A phenylalanine on a helix, next to the edge of a β-strand, was the most distinctive residue of this site on an Imm1 family immunity protein from Streptomyces. The binder was a 91-residue minibinder. All structures and effects on binding described here were computed, not measured.

Target sequence: MVGEDGEHVESVLSVGVNSESGYGALIWWCEDASVERVAAAAGVEVAEHVWVSVNPSPPDRDPKVTSDPWCPSYFDRISALPLTEIRAAVEEYFRTGDGLRPSGIEWAKGNFNGEFYSDGK

Starting binder: MRRRRRRRFFRLREAVEALRRLARSRRGGLRLRISVRPVEPSEEAEEWLAELLELMAKSVPESKPNSFEIDIYFSKDPENWFLRIKFVRGN

In silico complex, binder last:
Amino acid sequence: MVGEDGEHVESVLSVGVNSESGYGALIWWCEDASVERVAAAAGVEVAEHVWVSVNPSPPDRDPKVTSDPWCPSYFDRISALPLTEIRAAVEEYFRTGDGLRPSGIEWAKGNFNGEFYSDGK
Amino acid sequence: MRRRRRRRFFRLREAVEALRRLARSRRGGLRLRISVRPVEPSEEAEEWLAELLELMAKSVPESKPNSFEIDIYFSKDPENWFLRIKFVRGN
Repeated sequence: MVGEDGEHVESVLSVGVNSESGYGALIWWCEDASVERVAAAAGVEVAEHVWVSVNPSPPDRDPKVTSDPWCPSYFDRISALPLTEIRAAVEEYFRTGDGLRPSGIEWAKGNFNGEFYSDGK
Repeated sequence: MRRRRRRRFFRLREAVEALRRLARSRRGGLRLRISVRPVEPSEEAEEWLAELLELMAKSVPESKPNSFEIDIYFSKDPENWFLRIKFVRGN
């Protein structure tokens, strides 16, 4: 369904950053209106879930990256990427201009609040 | 005056204005909507954010007809900030 005003959000990339620790983390999803396009371009699995960044080499200590600006909620330590990788993912999202999930990092299924699915291994 | 530049919100403001000027360009079809919430960031957070916005400005392909909306939120902790970047497909 297309929005009544002719424009609609197709995807969202949420970026949390803790400048003191030097880490950030990402959430990506597409909105209902773009599921078919995203499924065709990147697969049904990508289109149907919310995705949270994964660092295969996470920091030893929780870098306290905010996942919700209105309440004290934080990404899991294993979501946290160095700010250089955050910058690269954001650059890709803008450069490609197609709203697809940035490809230069690892992702796992999660929720809009930055939590992974419980034991979604 | 190398040691004492007025660096508070100057660089962030410049980066935001550069993106807004790009968004007003008719060629390329780019539409950007930027909000900055009122809580004061740390100087380091502001600098990093300004660098990220400058990168975004360099990275947007001119020929794409699409739009981005960017909401920027600062938490009560001045080191923590959050962006929500929305990709908007228009005509």

In the starting model that phenylalanine, target Phe94, was surrounded by binder Met56, Val60, Phe68, Ile70 and Ile85. The binder's second helix lay along the target helix from Leu83 to Arg95, while its third strand paired backbone to backbone with the target strand through Ser11, Leu13, Val15 and Val17. The starting design served as the current lead until a variant surpassed it.

The first trial was Ser59Pro/Glu79Met/Leu83Phe, and the variant's predicted affinity for the target decreased. Binder Met79 and Phe83 kept their backbone pairing, but Pro59 lost the serine's contact with target Glu91, and packing against target Arg87, Val90 and Phe94 thinned. Proline lacks an amide hydrogen and may have disturbed the helix.

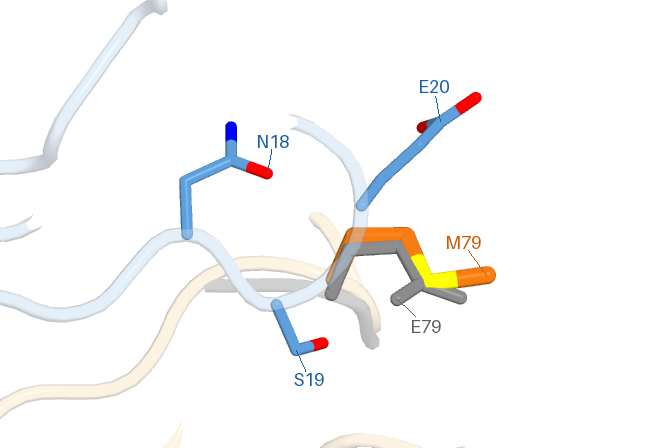
Glu79Met near target Asn18, Ser19 and Glu20, with the old side chain gray, the new one orange and target residues blue. Here and below, any dashes link polar atoms that lie close in one sampled model; the discussion ignores those that don't recur across predictions.

The Leu83Asn/Arg84Ile/Arg89Met variant showed greatly reduced binding in the prediction, with no reliable placement on the target. The original binder residues had packed against target Val15, Val12 and Glu10, respectively, and Arg89 had formed a salt bridge with Glu10. Losing both a hydrophobic contact and a charge pair could have been responsible.

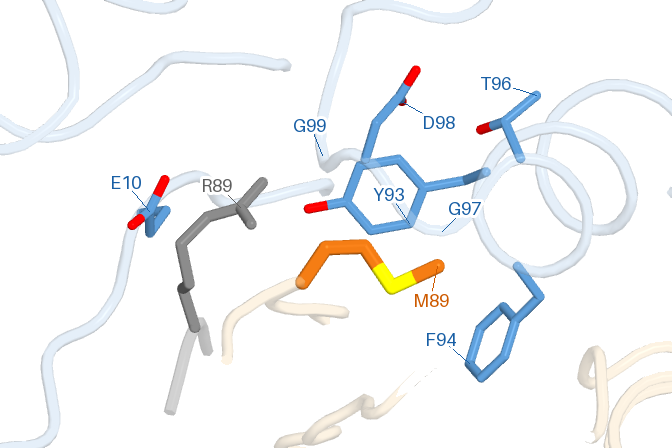
Arg89Met, superposed on the lead's pose, near target Glu10, Gly97 and Asp98.

The binder with Val60Thr/Arg84Phe/Arg89His was a weaker predicted hit than the current lead. Binder Thr60 only grazed target Phe94, and Phe84 lay against target Ser14 instead of Val12. Binder His89 touched target His8 but lost the backbone bond there and the Glu10 salt bridge, as might be expected of a shorter, mostly neutral side chain.

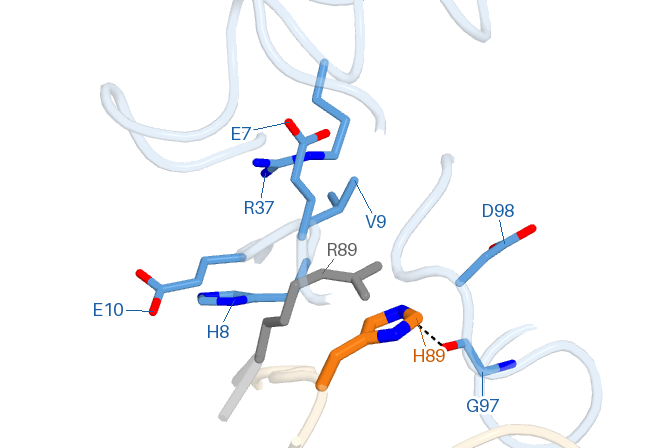
Arg89His near target His8 and Glu10.

According to the structural model, Tyr73Asp/Val88Phe left binding essentially unaffected. On the binder's second strand, Asp73 kept target Pro69 but gave up Trp70. In the terminal loop, Phe88 added target Gly3 to the valine's contacts, while binder Arg89 lost its backbone bond to target His8. These peripheral changes may have been minor or have cancelled.

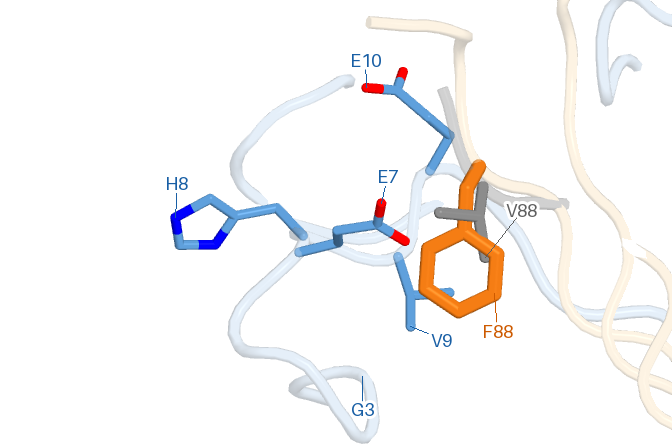
Val88Phe near target Gly3, Glu7, His8 and Val9.

Glu79Lys/Phe82Met appeared to leave the binder about as potent as the current lead in the calculation. Binder Lys79 formed a salt bridge with target Glu20, and Met82 exchanged target Ser14 and Val15 for Gly16 and Asp68 while keeping Ser67 and Pro69. The new charge pair brought no net gain, perhaps because water competes well for loop charges.

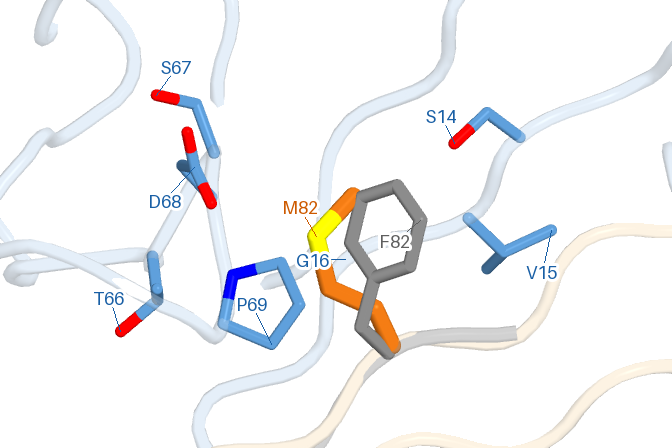
Phe82Met near target Gly16, Ser67, Asp68 and Pro69.

As far as predicted binding went, Ser59Asn/Val60Gly/Arg89Lys was neutral. The binder docked differently, however: Asn59 hydrogen-bonded to target Ser19, having left Glu91, and neither Gly60 nor Lys89 held a stable contact. The tie therefore said little about what the original arrangement tolerated.

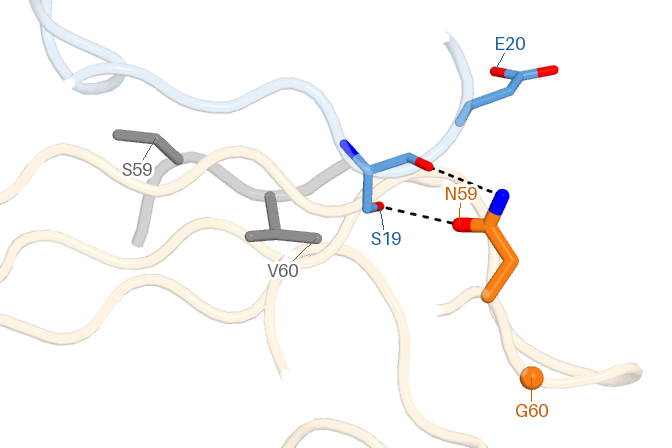
Ser59Asn and Val60Gly near target Ser19 and Glu20, with the two binders superposed.

The Glu44Tyr/Phe68Val/Ile85Trp variant's computed affinity decreased. Binder Tyr44 settled against target Ser19, but Val68 lost target Tyr93 and scarcely reached Phe94. Binder Trp85 traded side-chain contact with target Leu13 for Val90, and the binder helix lost contacts with target Arg87, Val90 and Phe94. Shrinking one core residue while enlarging another probably spoiled the fit.

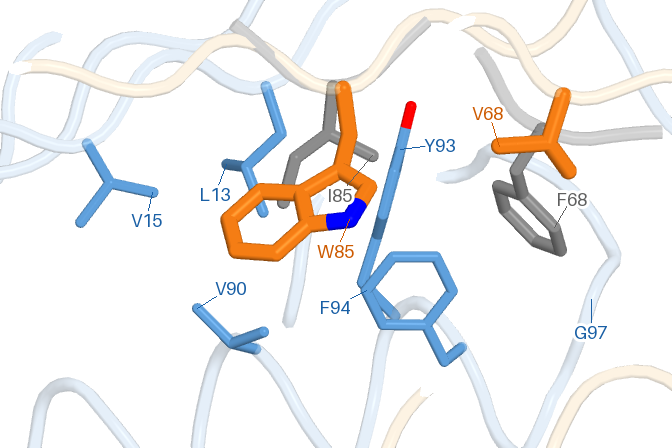
Ile85Trp and Phe68Val near target Leu13, Val90, Tyr93 and Phe94.

The Met56Ala/Leu83Val variant showed roughly unchanged binding in the model. Binder Ala56 still touched target Phe94, though no longer Val90, and Val83 kept its backbone pairing with target Val15 without the side-chain packing. Neither long side chain seemed essential in this background.

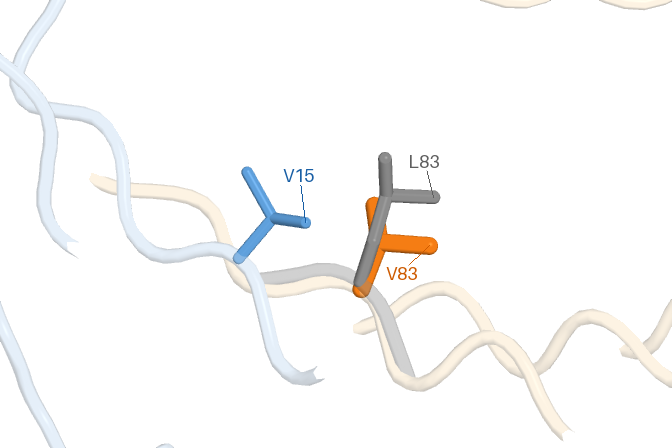
Leu83Val beside target Val15.

The binder with Pro65Ile/Ile85Leu was a stronger predicted hit and became the current lead. Binder Pro65 had made no lasting contact, whereas Ile65 reached from its loop to target Phe94 and Gly97. Binder Leu85 kept target Leu13 and Tyr93 and exchanged Phe94 for Val90. Binder Ser59 and Leu83 gained contacts on the target helix, while Met56 and Ile70 each lost one. Better hydrophobic fit was a plausible cause, though the two replacements were never separated.

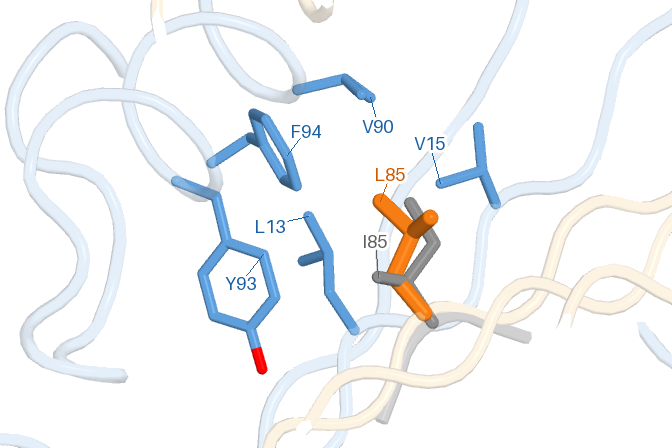
Ile85Leu near target Leu13, Val90, Tyr93 and Phe94.

According to the structural model, Met56Ala/Lys58Arg/Arg84Lys sharply decreased binding relative to this new lead. Binder Ala56 still met target Phe94, and residue 58 stayed clear of the interface. Binder Lys84 kept target Val12 but lost the arginine's hydrogen bond to Ser14, and binder Leu55 and Leu83 slipped off target Arg87 and Val90. These modest changes did not fully explain so large a drop.

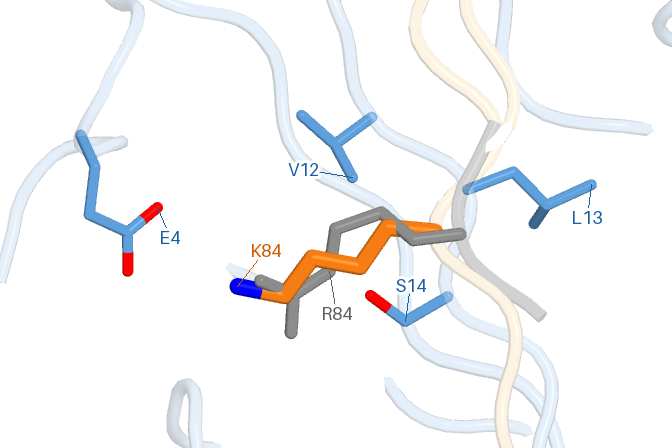
Arg84Lys near target Val12 and Ser14.

Leu55Asp/Trp81Ile was predicted to render the binder less potent. Binder Leu55 had packed against target Arg87 and Glu91. Aspartate formed a salt bridge with the first but sat near the like charge of the second. Binder Ile81 preserved the contacts with target Val17, yet Ile65 lost target Phe94 and Gly97. A charge may have been a poor substitute for nonpolar packing on this helix.

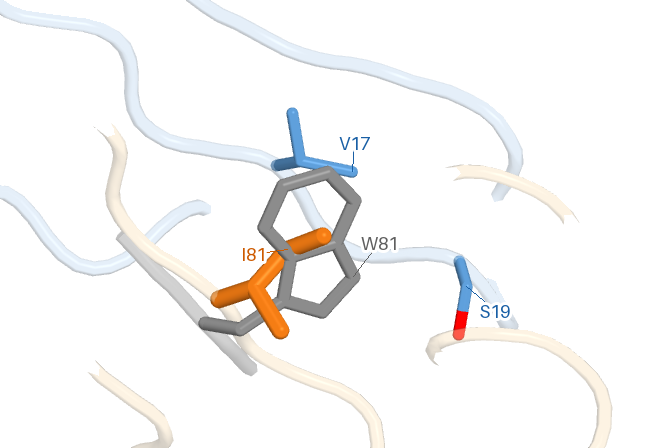
Trp81Ile near target Val17 and Ser19.

For predicted binding, Glu79Asp/Trp81Ile was detrimental. Binder Asp79 retained target Ser19 and Glu20, but Ile81 kept only its backbone bond to target Val17, and binder Ser59 and Ile65 came off target Phe94. Both variants carrying Ile81 had fallen behind, suggesting that a ring suited this position better.

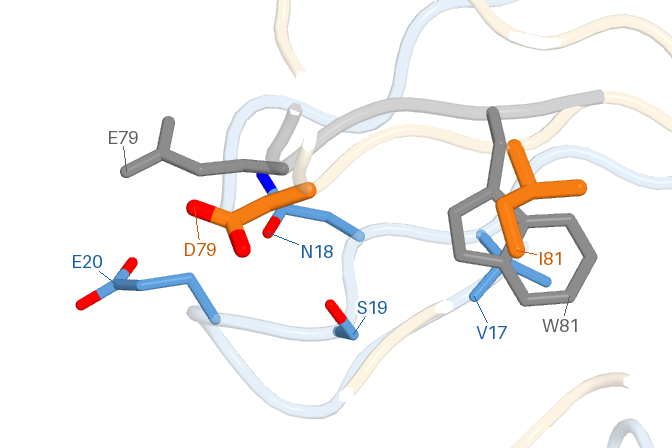
Glu79Asp and Trp81Ile near target Val17, Ser19 and Glu20.

The Ala45Leu/Leu55Val/Ser67Met variant's modelled affinity decreased steeply. The binder adopted another orientation, with Leu45 on target Phe94 rather than near Ser19, and the previously uninvolved residue 67 on target Asn18, Thr66 and Tyr74. Binder Val55 lost target Arg87 and Glu91. The added hydrophobic side chains may have encouraged a poorer docking arrangement.

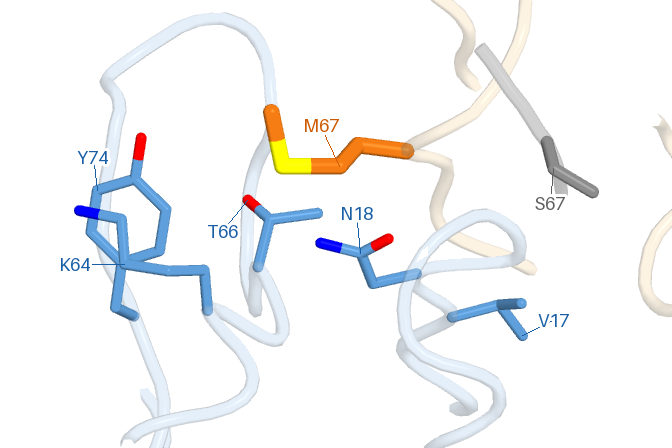
Ser67Met near target Asn18, Thr66 and Tyr74, with the two binders superposed.

The Val60Met/Ser67Asn/Arg89His variant showed reduced computed binding. Binder Met60 still covered target Phe94, and residue 67 had no regular partner before or after. Binder His89 lay against target Glu7 and His8, giving up the hydrogen bond and salt bridge to Glu10. That loss was a reasonable suspect, echoing the earlier His89 variant.

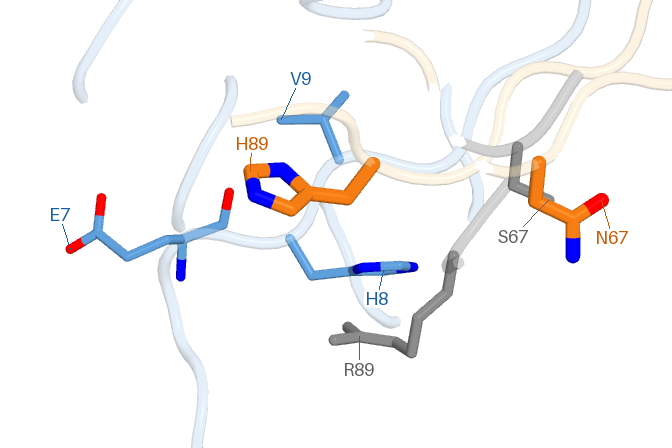
Arg89His and Ser67Asn near target Glu7, His8 and Val9, with the two binders superposed.

The binder with Asn80Glu/Trp81Tyr/Phe82Val was a stronger predicted hit and became the current lead. At the start of the third strand, Glu80 exchanged the asparagine's hydrogen bonds to target Thr66 for a salt bridge with Lys64 and a hydrogen bond to Tyr74. Binder Tyr81 kept target Val17 and hydrogen-bonded to Ser19, while Val82 fitted against target Thr66, Ser67 and Pro69. The polar pairings and valine's preference for strands could all have helped.

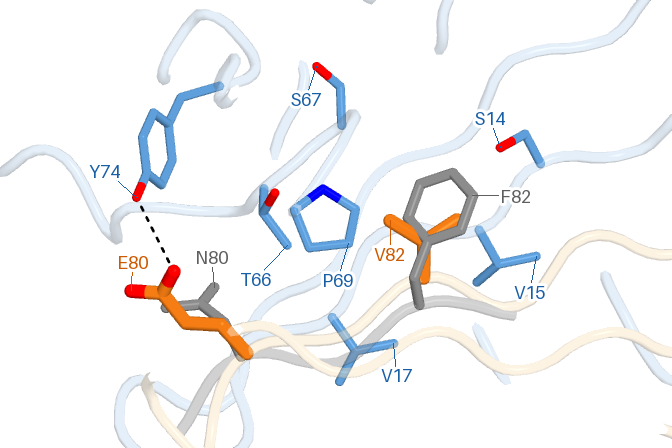
Phe82Val and Asn80Glu near target Thr66, Ser67, Pro69 and Tyr74.

According to the structural model, Ala45Arg/Tyr81Asp greatly decreased binding. Binder Arg45, like the alanine, only brushed target Ser19. Binder Asp81 kept the backbone bond to target Val17 but lost the packing and the Ser19 hydrogen bond, and neighbouring Glu80 let go of target Tyr74. A short, charged side chain was probably ill suited to covering a valine.

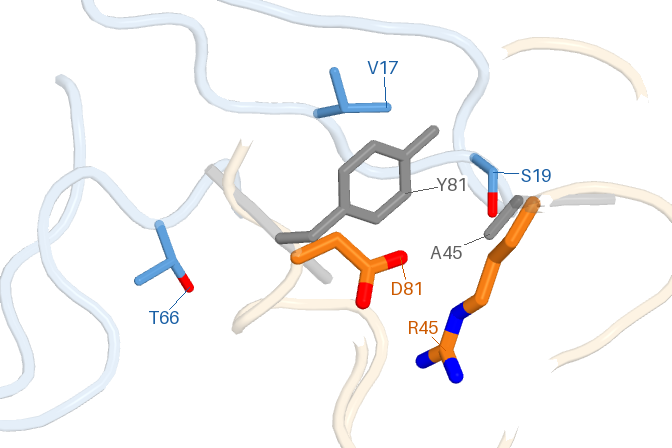
Tyr81Asp and Ala45Arg near target Val17, Ser19 and Thr66.

Ser59Ala/Leu83Ile/Phe87Gln was expected to leave the binder about equally potent. Binder Ala59 retained target Phe94 and Arg95, while Ile83 kept only backbone pairing with target Val15. Binder Gln87 lost target His8 but still lay against Tyr93, Gly97 and Gly99. Its amide hydrogen-bonded to the backbone of Tyr93 and Gly99, possibly compensating for the missing ring.

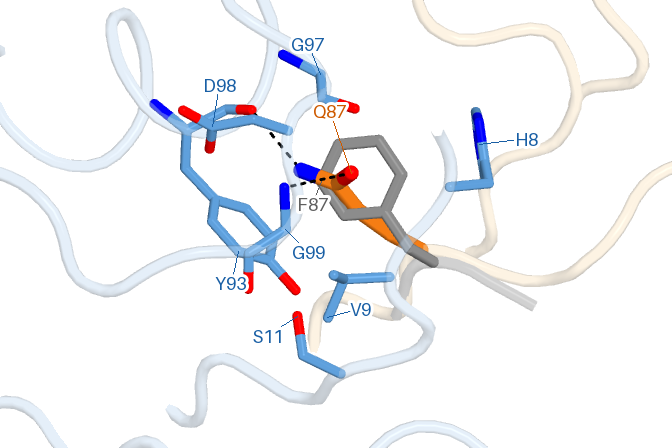
Phe87Gln near target Tyr93, Gly97 and Gly99.

In terms of predicted binding, Val60Thr/Asn66His was detrimental. Binder Thr60 left target Phe94 and only skimmed Arg95, and in the following loop His66 touched target His8 without the asparagine's hydrogen bond. Threonine had now twice accompanied a loss, perhaps because a hydroxyl is a poorer neighbour for the ring than valine's methyl.

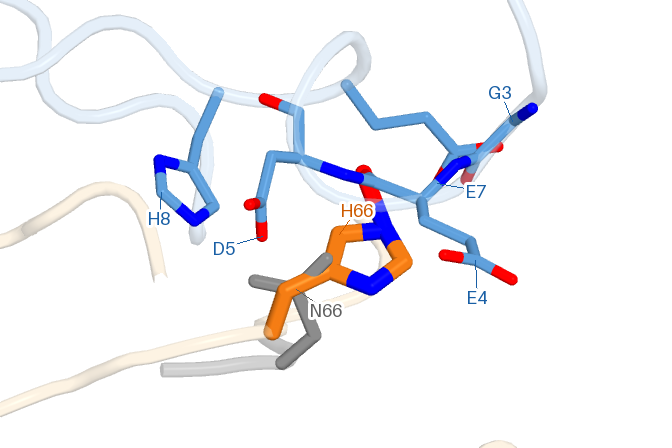
Asn66His near target Glu7 and His8.

The Ser59Asn/Ser63Val/Phe87Leu variant's predicted affinity decreased drastically, and no trustworthy complex emerged. In the lead, binder Ser59 had rested on target Phe94 and Arg95, Ser63 had grazed Phe94, and Phe87 had filled the space by target Tyr93, Gly97 and Gly99. Leucine offered neither the ring nor glutamine's hydrogen bonds, but Asn59 had earlier accompanied a change of pose, so the cause remained open.

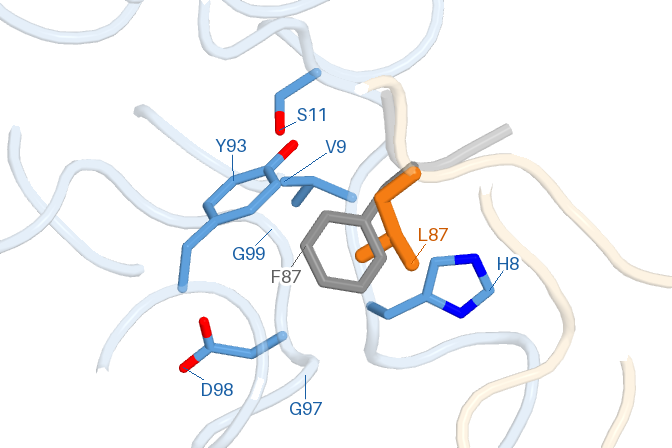
Phe87Leu near target His8, Tyr93, Gly97 and Gly99.

The best design overall carried Pro65Ile/Asn80Glu/Trp81Tyr/Phe82Val/Ile85Leu. Its predicted binding was far better than that of the starting design, and its interface was modelled with confidence.

Final binder: MRRRRRRRFFRLREAVEALRRLARSRRGGLRLRISVRPVEPSEEAEEWLAELLELMAKSVPESKINSFEIDIYFSKDPEEYVLRLKFVRGN

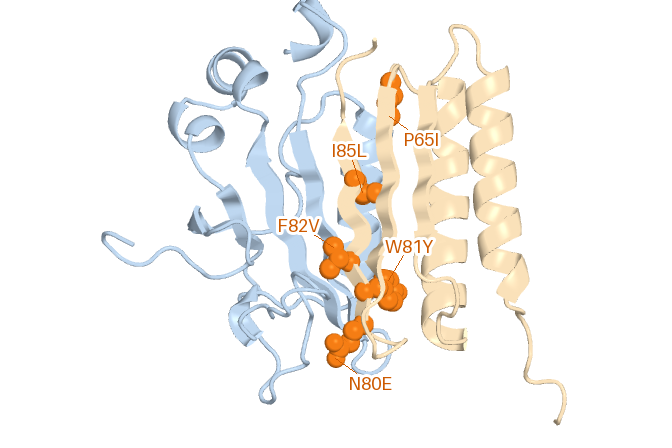
The final complex, with the target pale blue, the binder pale orange and the side chains that differ from the start as orange spheres.

For this target, the predictions favored a binder strand paired along target Ser11 to Val17, together with close hydrophobic packing around target Val90, Tyr93 and Phe94. On the binder, that meant Val60, Ile65, Phe68 and Leu85, a small residue at 59, and Trp48, Leu52 and Leu55 along the target helix. They also favored an aromatic residue at binder position 81 over target Val17, Glu80 toward target Lys64 and Tyr74, a compact Val82, and arginines at 84 and 89 facing target Ser14 and Glu10. Binder position 87 accepted phenylalanine or glutamine, and positions 73, 79, 83 and 88 allowed some variation.

The predictions disfavored variants with proline at binder position 59, threonine at 60, aspartate at 55 or 81, isoleucine at 81, histidine at 89, or tryptophan at 85 combined with valine at 68. Every trial combined replacements, so these preferences were inferred from groups of changes rather than established one residue at a time.